Designing a minibinder against a copper-binding protein from Aliamphritea

The surface this binder covers is made mostly of loops, with a little strand at the edge, and mixes hydrophobic side chains with polar groups. It belongs to the target, a plastocyanin/azurin family copper-binding protein from Aliamphritea.

Target sequence: MPGKTELSKQVVNNQLPDISRRNWLFRVMQLGGALALPVPLVSLAAQQYKVSIQSFAFVPAQLKVAPGDQITWFNEDIVPHTATAKDHSWDTGIIEPGQQVTVQIPAGAGAEYYCLYHPMMLGSIS

Starting binder, 86 residues: SRAREIRMEAKRKVMKAAQDYVREGGLSLAELSQFAEWARALFVDQELTLEDVRKKMEDAGFKKESVDFLMKQLEKQMKKVEKKLQ

A model of the two together, with the target as the first chain:
Amino acid sequence: MPGKTELSKQVVNNQLPDISRRNWLFRVMQLGGALALPVPLVSLAAQQYKVSIQSFAFVPAQLKVAPGDQITWFNEDIVPHTATAKDHSWDTGIIEPGQQVTVQIPAGAGAEYYCLYHPMMLGSIS
Amino acid sequence: SRAREIRMEAKRKVMKAAQDYVREGGLSLAELSQFAEWARALFVDQELTLEDVRKKMEDAGFKKESVDFLMKQLEKQMKKVEKKLQ
């Protein structure tokens, strides 16, 4: 559960056999059995991730994302940087000191990227 | 691997110190970028030794005071890496 439980949430977490109000509600639902109630509304919004560029490194250096997600690179160094896919399928462009750039990662985009100014700065998305 | 992450962290700490040193007037931005390549090659890629990095700074014309300061930072973090990997 990313933003909240439920779904778990209710939560969740917790299997209690006795008289507590929360336990009673969960037990009634399980014993009631076959009432196939609709699941709660699930948000399908794209996820947003942040990568810090600090000390000539991408932090985190490896990030797991799905197609359509957004990544924001924030430059905390005193020199400009880029995040440029090795296959050139995407590129933040120049990120000046103290600035940030957001990119929506295309489906099938290459997993590895680097800084054009400092090619030994490596990162990956998967 | 845990070992590689320890070395990457050491490189980041050295680079933070080097960036702070720019603010004190001890390095130019160009020197900082050159040093970043050598620090990565030392800690992460393990392609250079400490002596190699010192020579690269000297050949590139870094001031002696800057070489001495940066070598102290590199040696400090290398000792920490060695201790953490024991």
């Amino acid at each position: 559960m990313p933003g909240k439980t439920e779904l778990s949430k209710q939560v969740v977490n917790n299997q209690l056999p006795d008289i507590s109000r929360r336990n009673w509600l969960f037990r009634v639902m399980q014993l009631g059995g076959a009432l196939a109630l609709p699941v709660p509304l699930v948000s399908l919004a794209a996820q947003q991730y942040k990568v810090s560029i600090q000390s000539f490194a991408f932090v985190p250096a490896q990030l797991k994302v799905a197609p359509g997600d957004q990544i924001t690179w924030f430059n905390e160094d005193i020199v400009p940087h880029t995040a440029t896919a090795k296959d050139h399928s995407w590129d933040t462009g120049i990120i000046e000191p103290g600035q940030q750039v957001t990119v929506q990662i295309p489906a099938g985009a290459g997993a590895e990227y680097y800084c054009l100014y400092h090619p030994m700065m490596l990162g990956s998305i998967s | 691997s845990r070992a590689r992450e320890i070395r990457m962290e050491a490189k980041r700490k050295v680079m933070k110190a080097a960036q702070d040193y720019v603010r004190e007037g001890g390095l130019s931005l160009a020197e900082l970028s050159q040093f970043a390549e050598w620090a990565r090659a030392l800690f992460v890629d393990q392609e250079l030794t400490l002596e190699d990095v010192r020579k690269k700074m000297e050949d590139a014309g870094f001031k002696k005071e800057s070489v001495d300061f940066l070598m102290k930072q590199l040696e400090k973090q290398m000792k920490k890496v060695e201790k953490k990997l024991q």

The binder's first helix lies along target Ser55, Phe56, Ala57, Asp77 and Ile78. Its second helix shares Phe56 and Ile78 and also reaches Val79, His118 and Met120. All structures and changes in binding here are computed, and none has been checked by experiment. Each variant adds one mutation to the best design so far and is judged against it.

1. Problem: Binder Ser33, in helix 2, hydrogen-bonds to target His118. Is Ser33Met a gain, a loss or a wash? Solution: A large predicted loss, and serine stays. The variant has no reliable binding pose. Methionine lacks the hydroxyl and is probably too long for this spot.

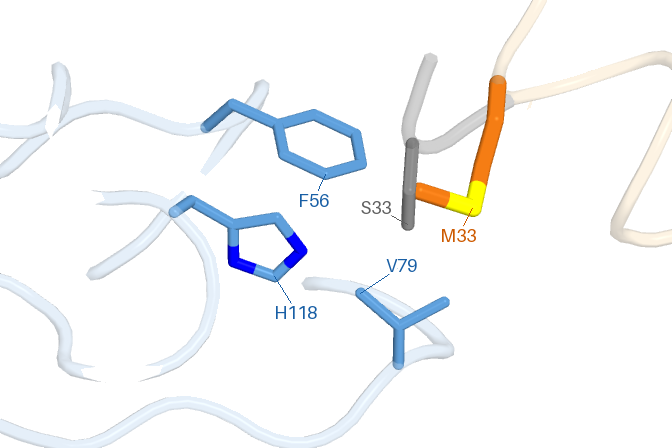
Ser33Met near target Phe56, Val79 and His118, with the old side chain gray, the new one orange and target residues blue. These views use one predicted model apiece and draw its polar contacts as dashes; the text follows the consensus of the predictions, so the two can differ.

2. Problem: Ser33Trp replaces the same partner of target His118 with an aromatic side chain. Which binds more tightly, this variant or the starting design? Solution: The starting design, by a wide predicted margin. Again no convincing pose emerges. Both replacements suggest that the position needs a small polar residue.

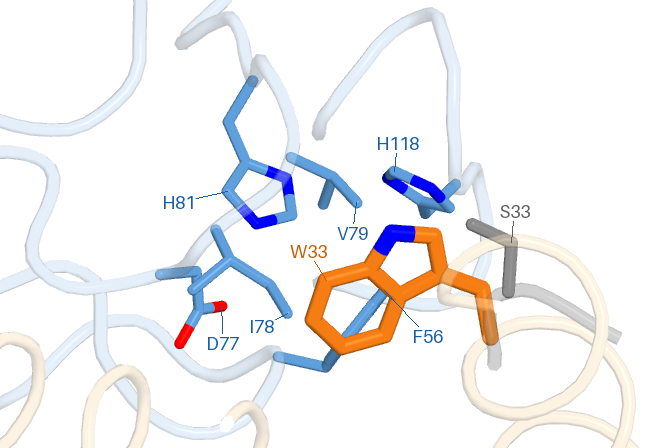
Ser33Trp laid onto the earlier design's pose, near target Phe56, Val79 and His118.

3. Problem: Binder Leu32, in helix 2, rests against target Phe56 and Ile78. Is Leu32Met enhancing, neutral or detrimental? Solution: Strongly detrimental in the prediction, so leucine remains. The binder's placement becomes uncertain. Methionine is also hydrophobic, but its flexible, unbranched chain may fill the space less well.

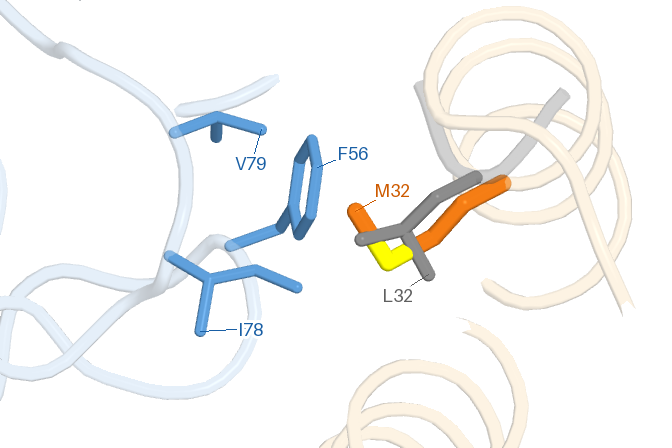
Leu32Met beside target Phe56, Ile78 and Val79.

4. Problem: Binder Leu29, in helix 2, touches target Ile78 and Val79. Is binding lower or higher after Leu29Tyr? Solution: Neither; predicted binding is essentially the same, and leucine is retained. Tyrosine meets the same two residues, so there seems to be room for a ring but no reward for it.

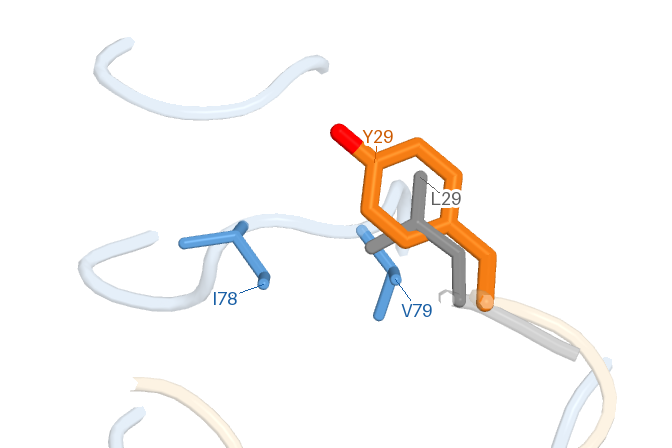
Leu29Tyr beside target Ile78 and Val79.

5. Problem: Binder Lys11, in helix 1, hydrogen-bonds to the backbone of target Ser55 and Phe56. Does the Lys11Phe variant hold on more tightly? Solution: Seemingly yes, by the prediction, and the mutation is carried forward. The hydrogen bonds give way to packing against Phe56. Covering this aromatic residue is probably worth more than polar bonds that compete with water.

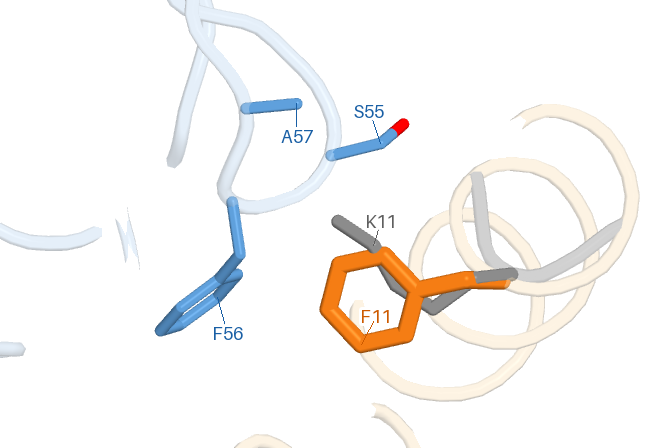
Lys11Phe beside target Ser55, Phe56 and Ala57.

6. Problem: Binder Arg12, in helix 1, lies against target Ser55 and Ala57, and its backbone hydrogen-bonds to Ser55. Is binding impaired by Arg12Lys? Solution: Not at all; it is predicted to improve, and Lys12 joins Phe11 in the best design so far. Lysine keeps the positive charge and the same contacts, which therefore do not explain the gain.

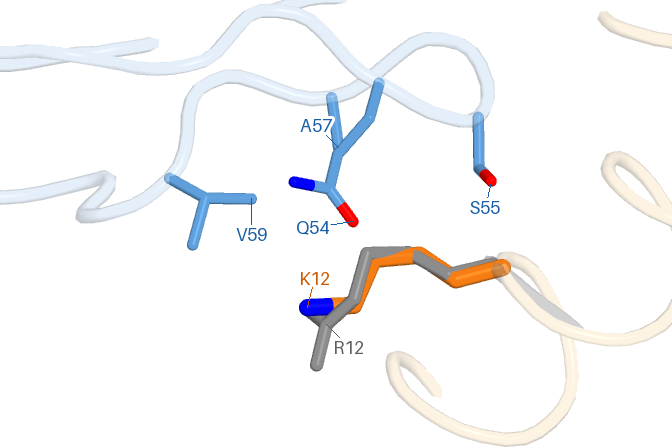
Arg12Lys near target Ser55, Ala57 and Val59.

7. Problem: Binder Arg40, in helix 2, packs against target Met120 and hydrogen-bonds to its backbone. Does Arg40His bring a gain, a loss or no change? Solution: A large predicted gain, and His40 is adopted alongside Phe11 and Lys12. The hydrogen bond goes while the packing stays. A compact, mostly uncharged ring may suit the nonpolar methionine better than a long, charged chain does.

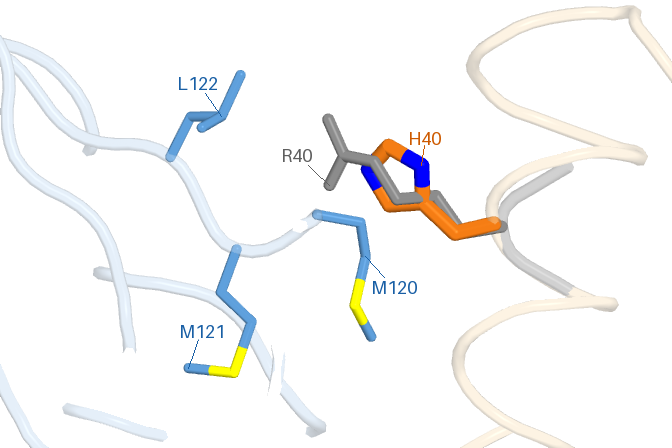
Arg40His near target Met120, Met121 and Leu122.

8. Problem: Leu32Val shortens the binder side chain that touches target Phe56 and Ile78. Does the variant or the best design so far bind more tightly? Solution: The best design so far, according to the prediction. Valine still meets Phe56 but no longer reaches Ile78. Together with the methionine result, this suggests that both reach and shape matter here.

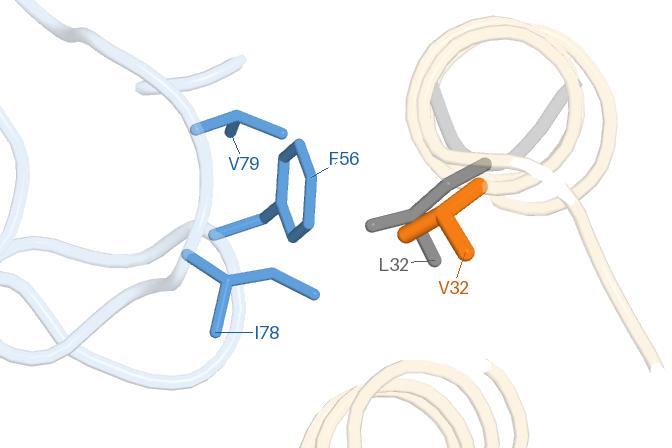
Leu32Val beside target Phe56, Ile78 and Val79.

9. Problem: Binder Met15, in helix 1, covers target Ser55 and Phe56. How would you classify Met15Ala: enhancing, neutral or detrimental? Solution: It is predicted to be highly detrimental and is dropped. Alanine touches only Ser55. Binder Gln19 also loses its contact with Phe56, and binder Leu29 its contact with Val79. Methionine's length probably both covers Phe56 and helps seat the rest of the interface.

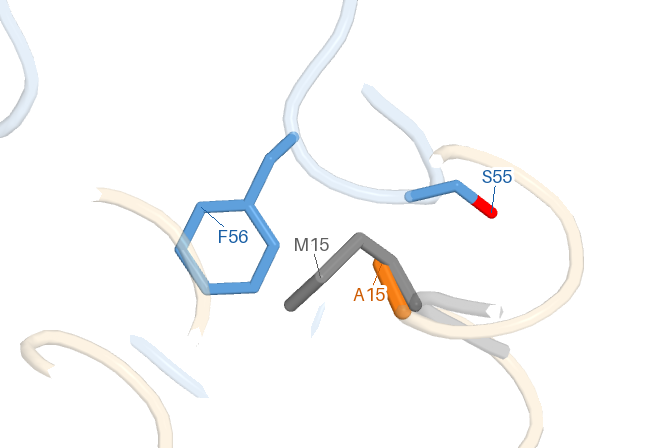
Met15Ala beside target Ser55 and Phe56.

10. Problem: Binder Glu37, in helix 2, only grazes target Met120. Is binding lower or higher after Glu37Asp? Solution: Much lower, as modelled, so glutamate stays. Aspartate brushes His118 instead, and the binder loses the packing of Phe11 on Phe56, that of Leu29 on Val79, and the hydrogen bond from Ser33 to His118. Such scattered losses suggest that the whole binder shifts, perhaps because aspartate is less suited to a helix.

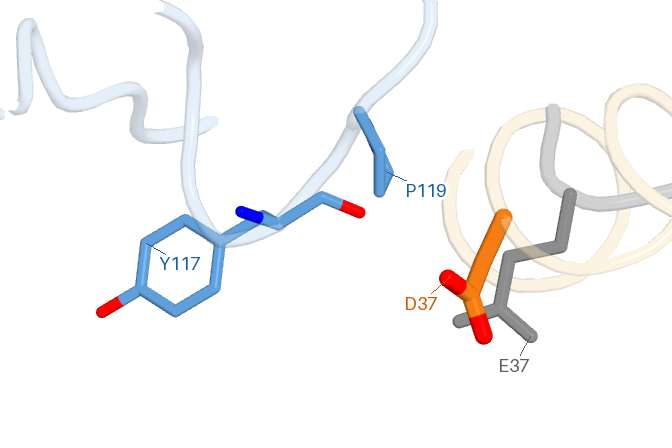
Glu37Asp near target Tyr117 and Pro119, with the old binder laid onto the new pose.

11. Problem: Binder Phe11 sits against target Phe56. Does the Phe11Ile variant grip the target more tightly? Solution: Seemingly not; its predicted grip loosens sharply, and phenylalanine is kept. Isoleucine makes no lasting contact with the target. The earlier gain over lysine thus appears to depend on the ring's reach and flat face, beyond hydrophobicity alone.

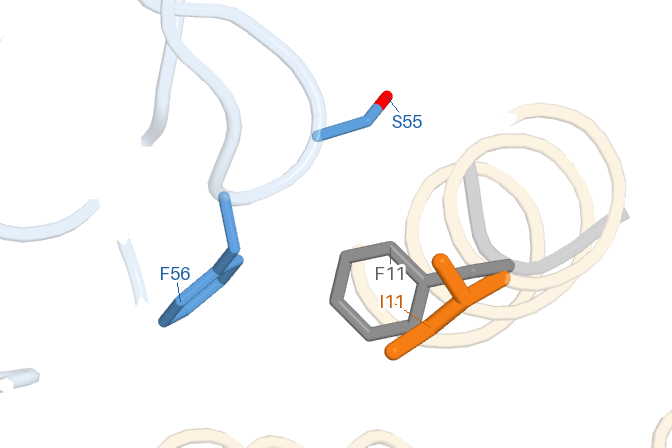
Phe11Ile near target Ser55 and Phe56.

12. Problem: Binder Gln19, in helix 1, packs against target Phe56, Asp77 and Ile78, and hydrogen-bonds to Asp77 and the Ile78 backbone. Is binding impaired by Gln19Asn? Solution: Yes, in the prediction, so glutamine remains. Only the hydrogen bond to Asp77 survives. Asparagine offers the same amide on a chain one carbon shorter, apparently too short to reach the other partners.

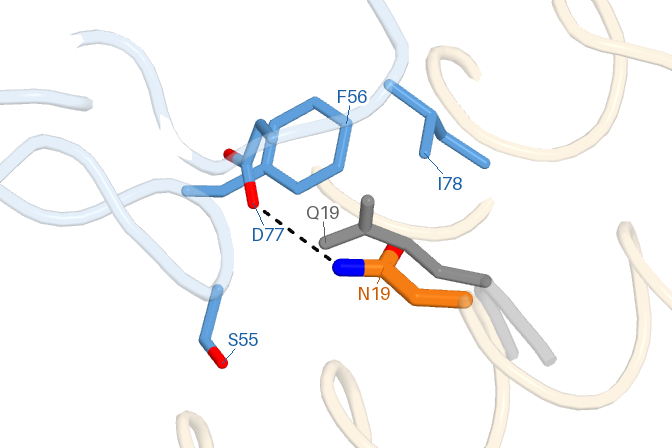
Gln19Asn near target Phe56, Asp77 and Ile78.

13. Problem: Binder Glu75, in helix 4, has no persistent contact with the target. Gain, loss or wash for Glu75Lys? Solution: A predicted wash, and the mutation is not taken up. Lysine does not engage the target either, so the reversed charge is probably too far away to matter.

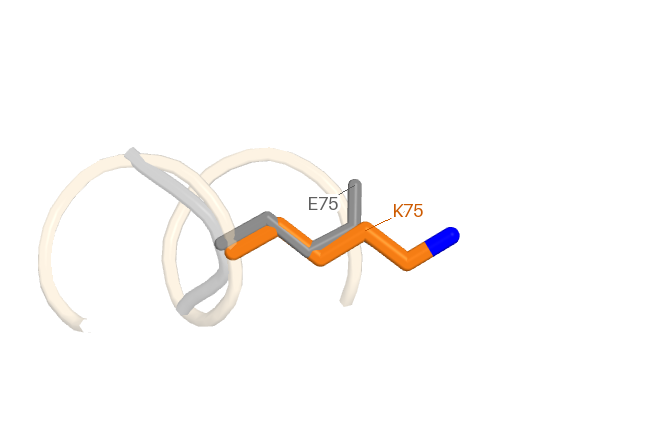
Glu75Lys, with no target residue close enough to be drawn.

14. Problem: Leu32Pro puts proline at the helix 2 position that contacts target Phe56 and Ile78. Which binds more tightly, the variant or the best design so far? Solution: The best design so far is predicted to be far stronger. The variant yields no dependable pose. Proline lacks leucine's reach and the backbone NH that a helix needs, so it likely disturbs both packing and fold.

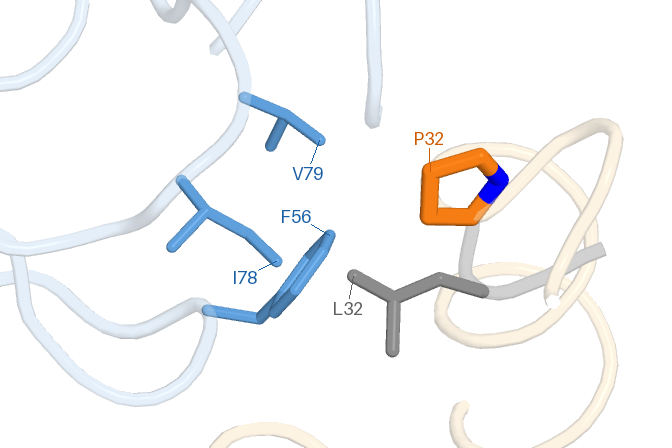
Leu32Pro laid onto the earlier design's pose, near target Phe56, Ile78 and Val79.

15. Problem: Binder Val22, in helix 1, leans on target Ile78. Is the effect of Val22Ile enhancing, neutral or detrimental? Solution: Severely detrimental to computed affinity, so valine stays. Isoleucine still touches Ile78, but binder Gln19 parts from Phe56 and binder Leu29 from Val79. The extra carbon may act as a wedge in an already snug fit.

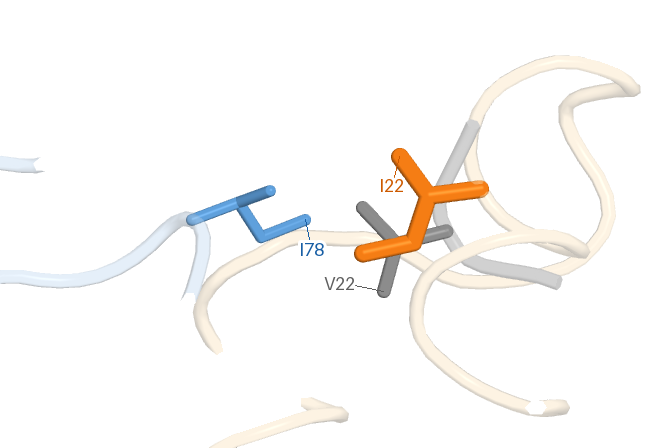
Val22Ile beside target Ile78.

16. Problem: Binder Arg2, at the start of helix 1, does not steadily touch the target. Does Arg2Lys lower or raise binding? Solution: Neither, by the prediction, and arginine is left in place. Lysine keeps the charge and also stays clear of the target, which probably explains the lack of effect.

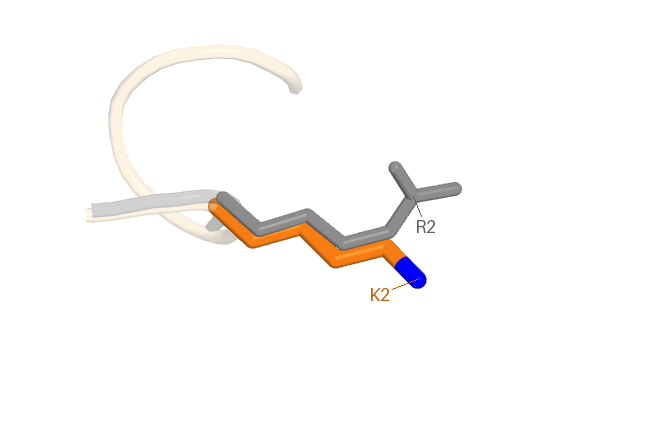
Arg2Lys, with no target residue near enough to show.

17. Problem: Binder Lys12 contacts target Ser55 and Ala57, with a backbone hydrogen bond to Ser55. Does the Lys12Tyr variant hold on more tightly? Solution: Seemingly not; its predicted hold weakens, and lysine is retained. The contacts are unchanged and offer no explanation. Since lysine also does better than arginine, a slim side chain may be preferred here.

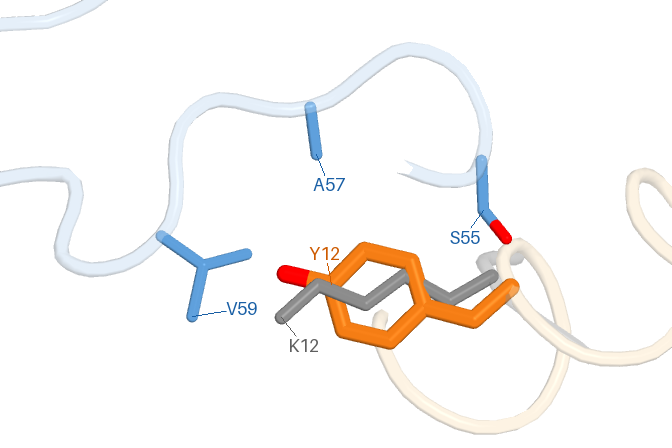
Lys12Tyr near target Ser55, Ala57 and Val59.

18. Problem: Leu29Ala trims the binder side chain that meets target Ile78 and Val79. Is binding impaired? Solution: No, it is predicted to be preserved, though with no gain leucine stays. Alanine leaves Ile78 and only skims Val79. With tyrosine equally tolerated, this side chain appears to contribute little.

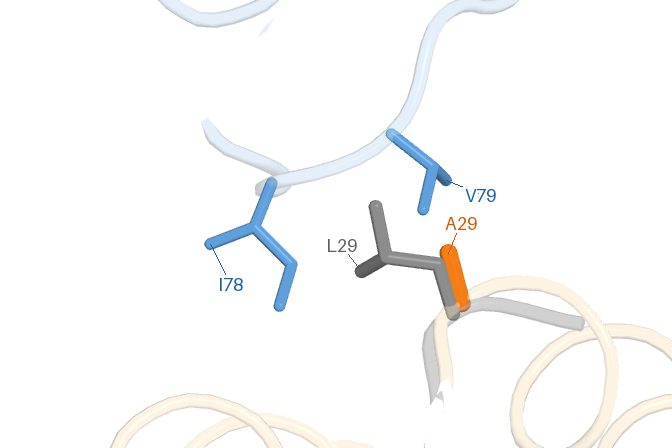
Leu29Ala near target Ile78 and Val79.

The best design overall is the one from variant 7, carrying Lys11Phe, Arg12Lys and Arg40His. It is predicted to bind far better than the starting design, and its interface is modelled with confidence.

Final binder: SRAREIRMEAFKKVMKAAQDYVREGGLSLAELSQFAEWAHALFVDQELTLEDVRKKMEDAGFKKESVDFLMKQLEKQMKKVEKKLQ

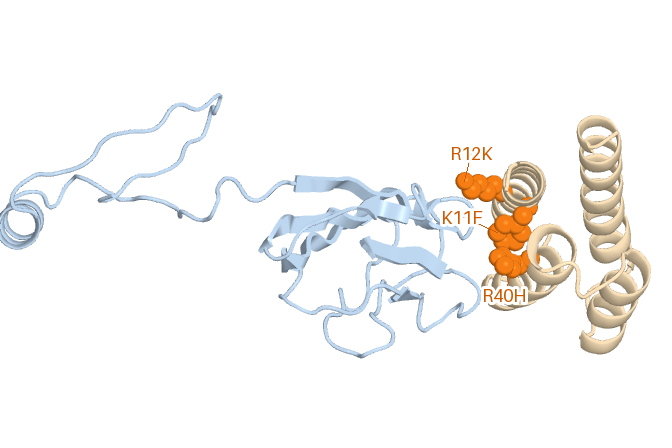
The final complex, with the target pale blue, the binder pale orange and the side chains that differ from the start as orange spheres.

Against this target, the predictions favor closely fitted packing around Phe56 and Ile78. On the binder, that means an aromatic ring at position 11, a long hydrophobic chain such as methionine at 15, valine at 22 and leucine at 32. They also favor glutamine at 19 to span target Asp77 and Ile78, and a small serine at 33 to bond with target His118. At the ends of the patch, lysine does best at 12, beside target Ser55 and Ala57, and histidine at 40, against target Met120.

The predictions argue against shortening binder residues 11, 15, 19 or 32, enlarging 22 or 33, and placing methionine or proline at 32 or tyrosine at 12. Even a marginal contact can be sensitive, as aspartate at 37 shows. Position 29 accepts both small and large side chains, and the mutations tried at 2 and 75, away from the interface, make little predicted difference.